The target is a bacterial nucleoside diphosphate kinase regulator.

Target sequence: MIKRKIYITEKDKVKLRNLFGKTLGMSNNDLKSMKELLEEIERAEVMTDENIDETVITMNSTFVVEDINTHKEYDYTIVYPEFADSSKNKISILAPVGTALLGYKVGDIVEWSVPAGKRKFRIKEMLYQPEAAVKSLNKVK

Starting nanobody, numbered sequentially along the chain: QVQLVESGGGLVQVGGSLRLSCVVSGSSISLFDMGWYRQAPGKRREMVADIPTFDRTKYAGSVKGRFTISRDNAKKTSYLQMNNVKPEDTGVYYCRLLDLPPYWGQGTQVTVSS

However plausible they look, all structures and binding effects here are computed, not measured.

## Trial 1

Q: Binder F32 rests on target P96, F54 on target L94, and L98 on target S86 and I91. Does F32->Y/F54->V/L98->Y sacrifice predicted binding strength?

A: Yes, predicted strength is sacrificed. No reliable pose emerges, and no single substitution can be blamed. The starting design stays.

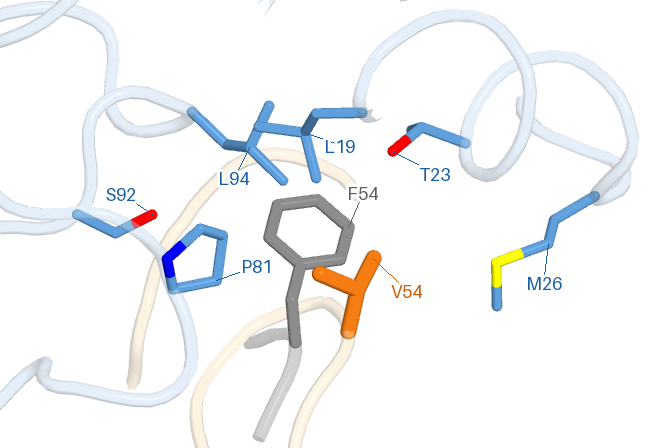
F54->V near target M26, P81 and L94, with the old side chain gray, the new orange and the target blue. The close-ups each come from a single predicted structure, whose polar contacts are dashed; the text follows the consensus of the predictions, so the two can differ.

## Trial 2

Q: In CDR3, binder L100 nestles among target V65, Y74, Y76, V97 and F121, its backbone hydrogen-bonded to W112. Is predicted complex formation favoured or disfavoured by L100->F?

A: Strongly disfavoured, so it is dropped. The pose is uncertain, but phenylalanine may be too bulky or rigid for this hydrophobic pocket.

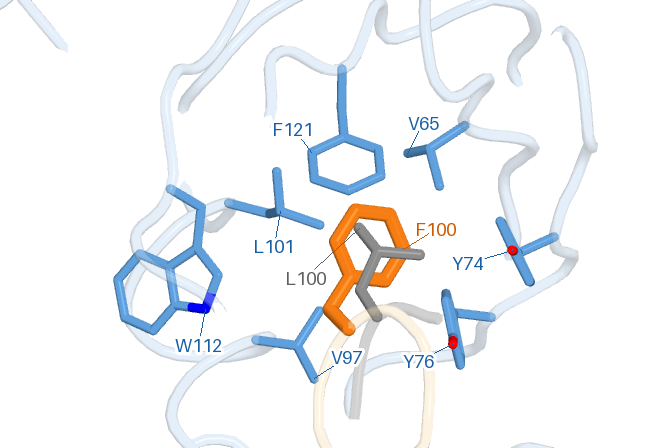
L100->F among target Y74, Y76, V97 and W112.

## Trial 3

Q: Binder G26 and S30 graze target P115 and D30 respectively, while L100 occupies its pocket. Does G26->M/S30->Y/L100->W improve predicted binding?

A: No, predicted binding is far worse, with no dependable pose, and the set is discarded. Tryptophan could crowd the pocket, though the CDR1 substitutions may also contribute.

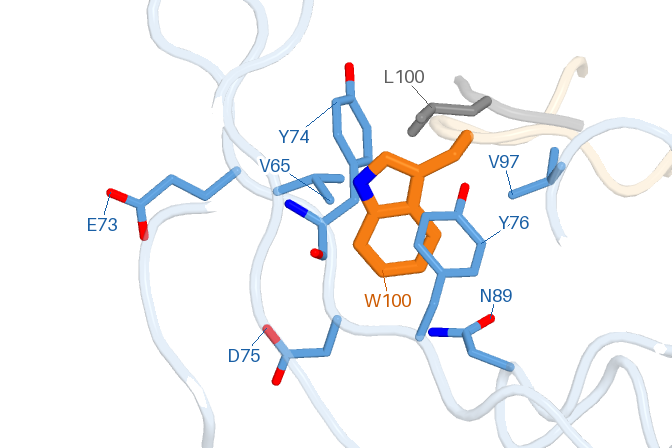
L100->W overlaid on the earlier pose, near target V65, Y74 and Y76.

## Trial 4

Q: Binder P102 lies against target Y74. Is P102->V a predicted gain, loss or wash?

A: A loss, so proline stays. The variant cannot be placed with confidence. Proline may both pack well against the tyrosine and hold CDR3 in shape.

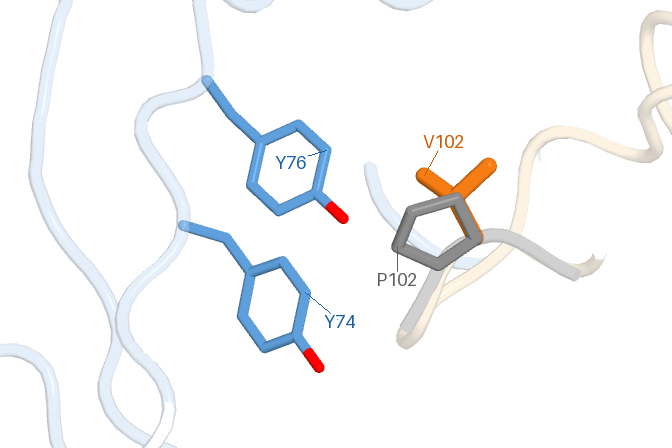
P102->V beside target Y74 and Y76.

## Trial 5

Q: In CDR1, binder F32 leans on target P96. What is the expected consequence of F32->I for target engagement?

A: Probably stronger engagement, and this becomes the best design so far. I32 only brushes target P96, and binder L100 loses touch with target V65. The contacts do not explain the gain.

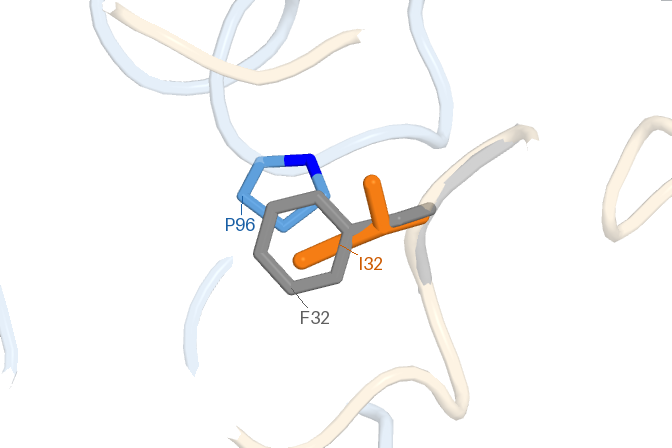
F32->I beside target P96.

## Trial 6

Q: Binder L31 contacts target D30 and P96, D55 contacts target P81 and E82, and K58 hydrogen-bonds to the target's A84 backbone. Does L31->F/D55->G/K58->I sacrifice predicted strength?

A: No, predicted strength is roughly preserved, but the set is not kept. F31 meets target D30 and M34, G55 skims P81, and I58 rests on D85. Binder P101 leaves target R119. These positions may be tolerant, or gains and losses may cancel.

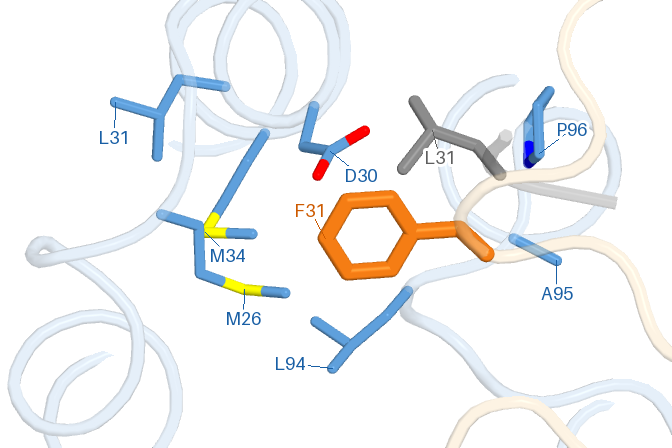
L31->F near target D30, M34 and P96.

## Trial 7

Q: With I32 in place, binder L100 sits among target Y74, Y76, V97, W112 and F121. Is predicted complex formation now favoured or disfavoured by L100->F?

A: Strongly disfavoured again, with no trustworthy pose, so leucine stays. The repeat supports a pocket that suits a branched aliphatic chain better than a ring.

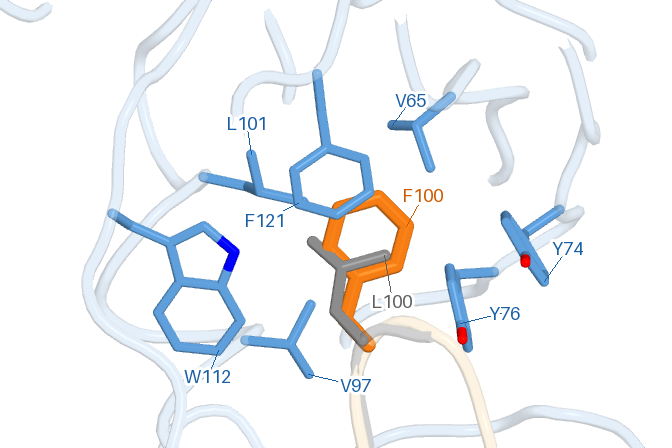
L100->F among target Y74, Y76, W112 and F121.

## Trial 8

Q: Binder L98 contacts target S86, N89 and I91, the D99 backbone hydrogen-bonds to target Y76, and P101 touches target Y74 and R119. Does L98->D/D99->R/P101->I improve predicted binding?

A: No, predicted binding falls sharply, the pose is unresolved, and none is kept. A charge against target I91 or the loss of a loop-stiffening proline could each be costly.

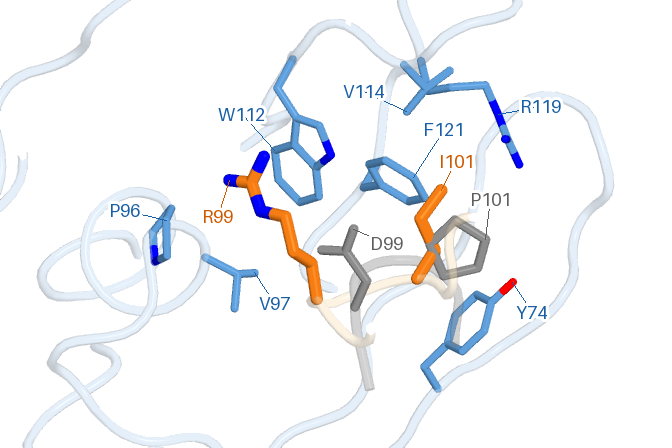
D99->R and P101->I near target Y74, W112 and R119.

## Trial 9

Q: Binder D33 lightly touches target A84 and S92, and P52 just reaches target A84. Is D33->N/P52->A a predicted gain, loss or wash?

A: A gain, and both are carried forward. N33 settles against target S86, while A52 still only grazes A84. Binder R56 now contacts target E82 and bonds to its backbone, and binder L31 shifts from target P96 to L94. Binder D55 and K58 lose their hold on target E82 and A84. Removing a negative charge near the acidic E82 and D85 may help, as may a more flexible CDR2.

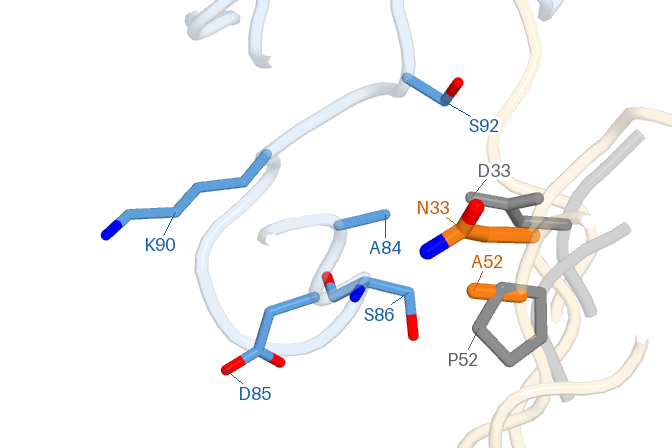
D33->N and P52->A near target A84, S86 and S92.

## Trial 10

Q: Binder L31 touches target M26, D30 and L94; L98 touches target Y76, S86, N89 and I91; and P101 touches target Y74 and R119. What is the expected consequence of L31->N/L98->M/P101->E for engagement?

A: Probably much weaker engagement, so the set is dropped. No clear pose forms. Polar replacements at 31 and 101 may spoil nonpolar packing, but their effects are not isolated.

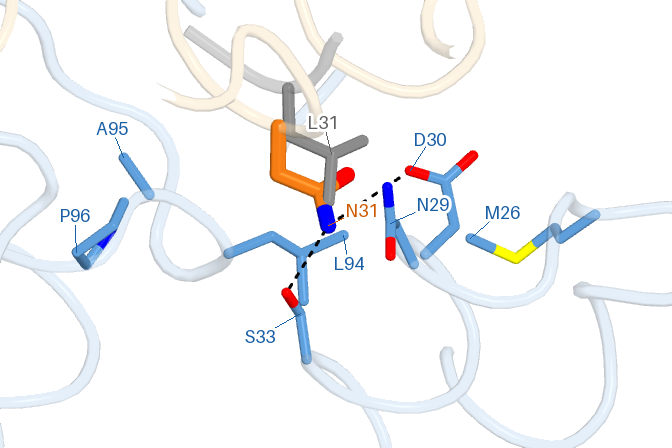
L31->N near target M26, D30 and L94.

## Trial 11

Q: Binder I32 rests on target P96, and L98 on target Y76, S86, N89 and I91. Does I32->L/L98->K sacrifice predicted strength?

A: Yes, a great deal is predicted to be lost, and neither is kept. The pose is uncertain. Partly burying lysine's charge seems the likelier problem, although I32->L is untested alone.

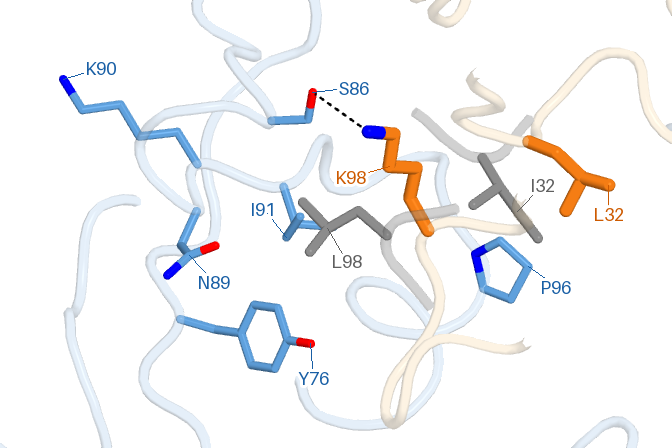
L98->K and I32->L near target Y76, I91 and P96.

## Trial 12

Q: Binder R56 hydrogen-bonds to the target backbone at E82 and A84, the D99 backbone bonds to target Y76, and L100 fills its pocket. Is predicted complex formation favoured or disfavoured by R56->N/D99->W/L100->Y?

A: Heavily disfavoured, with no credible pose, and the set is discarded. This fits the earlier results for rings at 100, though the other substitutions may share the blame.

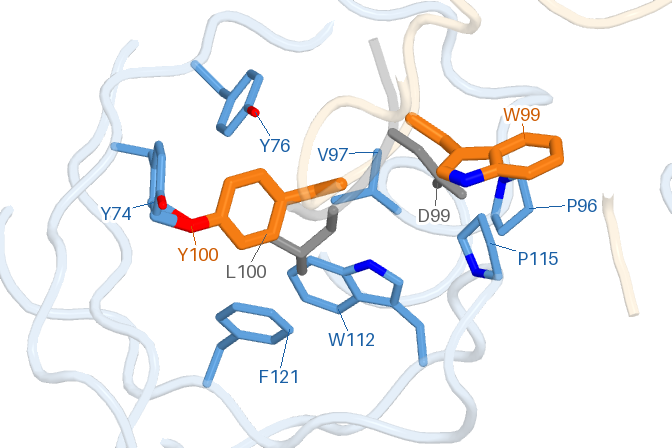
L100->Y and D99->W near target Y76, V97 and W112.

## Trial 13

Q: Binder T53 hydrogen-bonds to target S92 and touches L94. Binder F54 covers target M26, P81 and L94, and R96 bonds to target N89 and the S86 backbone. Does T53->S/F54->L/R96->H improve predicted binding?

A: Yes, predicted binding goes up, making this the best design so far. S53 keeps threonine's contacts, L54 lies on target T23, M26 and L94, and H96 only skims S86. Binder Y37 gains hydrogen bonds to target S86 and the S87 backbone. Binder N33 trades target S86 for a bond to the K90 backbone, while binder R56 loses its bond to E82. Smaller side chains may let the target loop settle differently, but the credit cannot be divided.

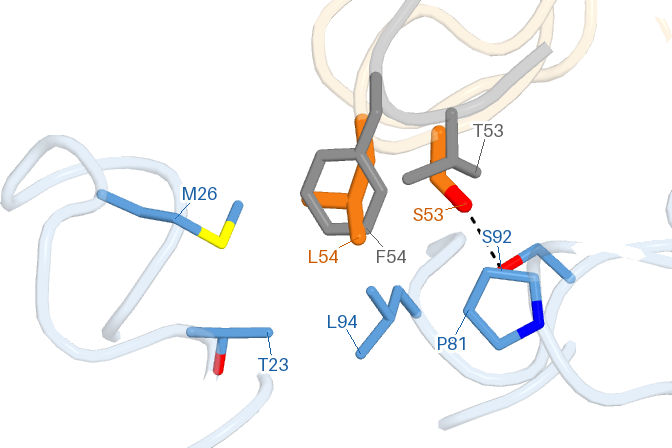
F54->L and T53->S near target T23, M26, S92 and L94.

## Trial 14

Q: Binder S30 hydrogen-bonds to target D30, and Y103 brushes target V114. Is S30->K/Y103->V a predicted gain, loss or wash?

A: A loss, so neither is kept. K30 touches target N29 and approaches target K32, while V103 makes no lasting contact. Binder L54 gains target D30 and P81, but binder L31 loses M26. Trading a hydrogen bond for repulsion between lysines may contribute.

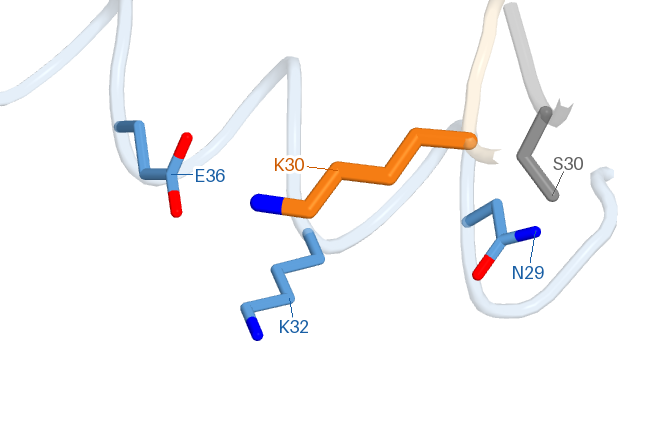
S30->K near target N29, K32 and E36, with the old binder overlaid on the new pose.

## Trial 15

Q: In CDR2, binder D50 hydrogen-bonds to target S86 through both its side chain and its backbone, yet sits near the like-charged target D85. What is the expected consequence of D50->K for engagement?

A: Probably much weaker engagement, so aspartate stays. No reliable pose is found. Lysine cannot accept hydrogen bonds as aspartate does, which may outweigh any attraction to target D85.

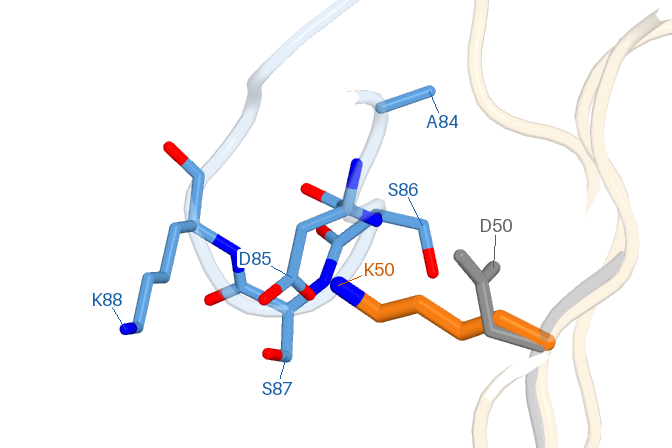
D50->K overlaid on the earlier pose, near target D85 and S86.

## Trial 16

Q: Binder D50 holds target S86, and L100 fills the pocket from target V65 to W112. Does D50->H/L100->V sacrifice predicted strength?

A: Yes, predicted strength drops steeply, and the pair is rejected. H50 touches target A84, D85 and S86 and keeps the backbone bond, but loses the bond to the serine side chain. V100 misses target V65 and loses the W112 hydrogen bond. Binder L31 also leaves target M26 and D30. Either substitution could be responsible.

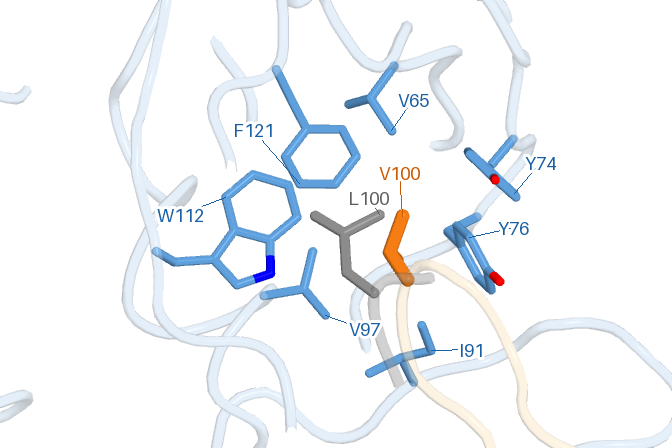
L100->V among target V65, Y74, Y76 and W112.

## Trial 17

Q: Binder D50 still bonds to target S86, next to D85. Is predicted complex formation favoured or disfavoured by D50->V?

A: Strongly disfavoured, without a dependable pose, so it is dropped. Valine removes the charge repulsion but cannot make aspartate's hydrogen bonds, which appear to matter more.

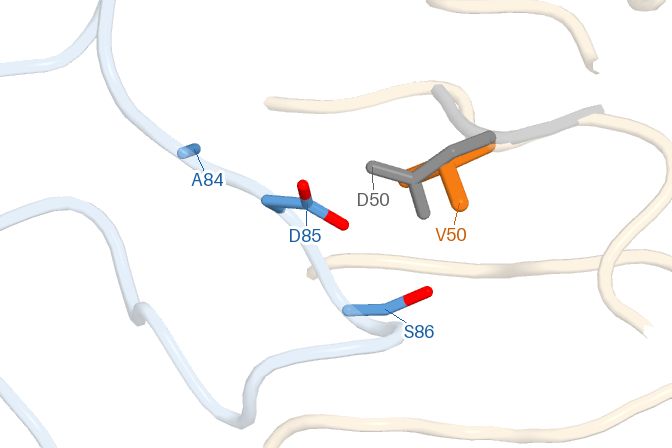
D50->V overlaid on the earlier pose, near target A84, D85 and S86.

## What this target wants

The best design overall comes from trial 13 and carries F32->I/D33->N/P52->A/T53->S/F54->L/R96->H. It has a confidently modelled interface and is predicted to bind far better than the start.

Final sequence: QVQLVESGGGLVQVGGSLRLSCVVSGSSISLINMGWYRQAPGKRREMVADIASLDRTKYAGSVKGRFTISRDNAKKTSYLQMNNVKPEDTGVYYCHLLDLPPYWGQGTQVTVSS

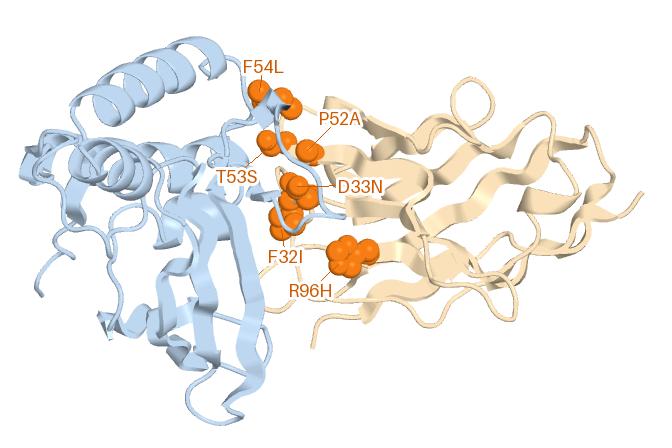
The final complex, with the target pale blue, the binder pale orange and the substituted side chains as orange spheres.

The predictions favour leucine at binder position 100, in the pocket lined by target Y74, Y76, V97, W112 and F121, with P102 against target Y74. They also favour aspartate at 50, bonded to target S86 despite the nearby D85. L98 and P101 look worth keeping, though they were only changed alongside other residues.

Around this core, the predictions favour isoleucine over phenylalanine at 32, by target P96, and nonpolar side chains at 31 and 54, against target M26 and L94. Neutral hydrogen-bonding residues suit 30, 33, 37 and 53, facing target D30, K90, S86 and S92 respectively. Binder K58 pairs with target D85, but appears less critical.

The predictions argue against aromatic rings at 100, against giving up D50 or P102 and, more tentatively, against a charge at 98 or lysine at 30.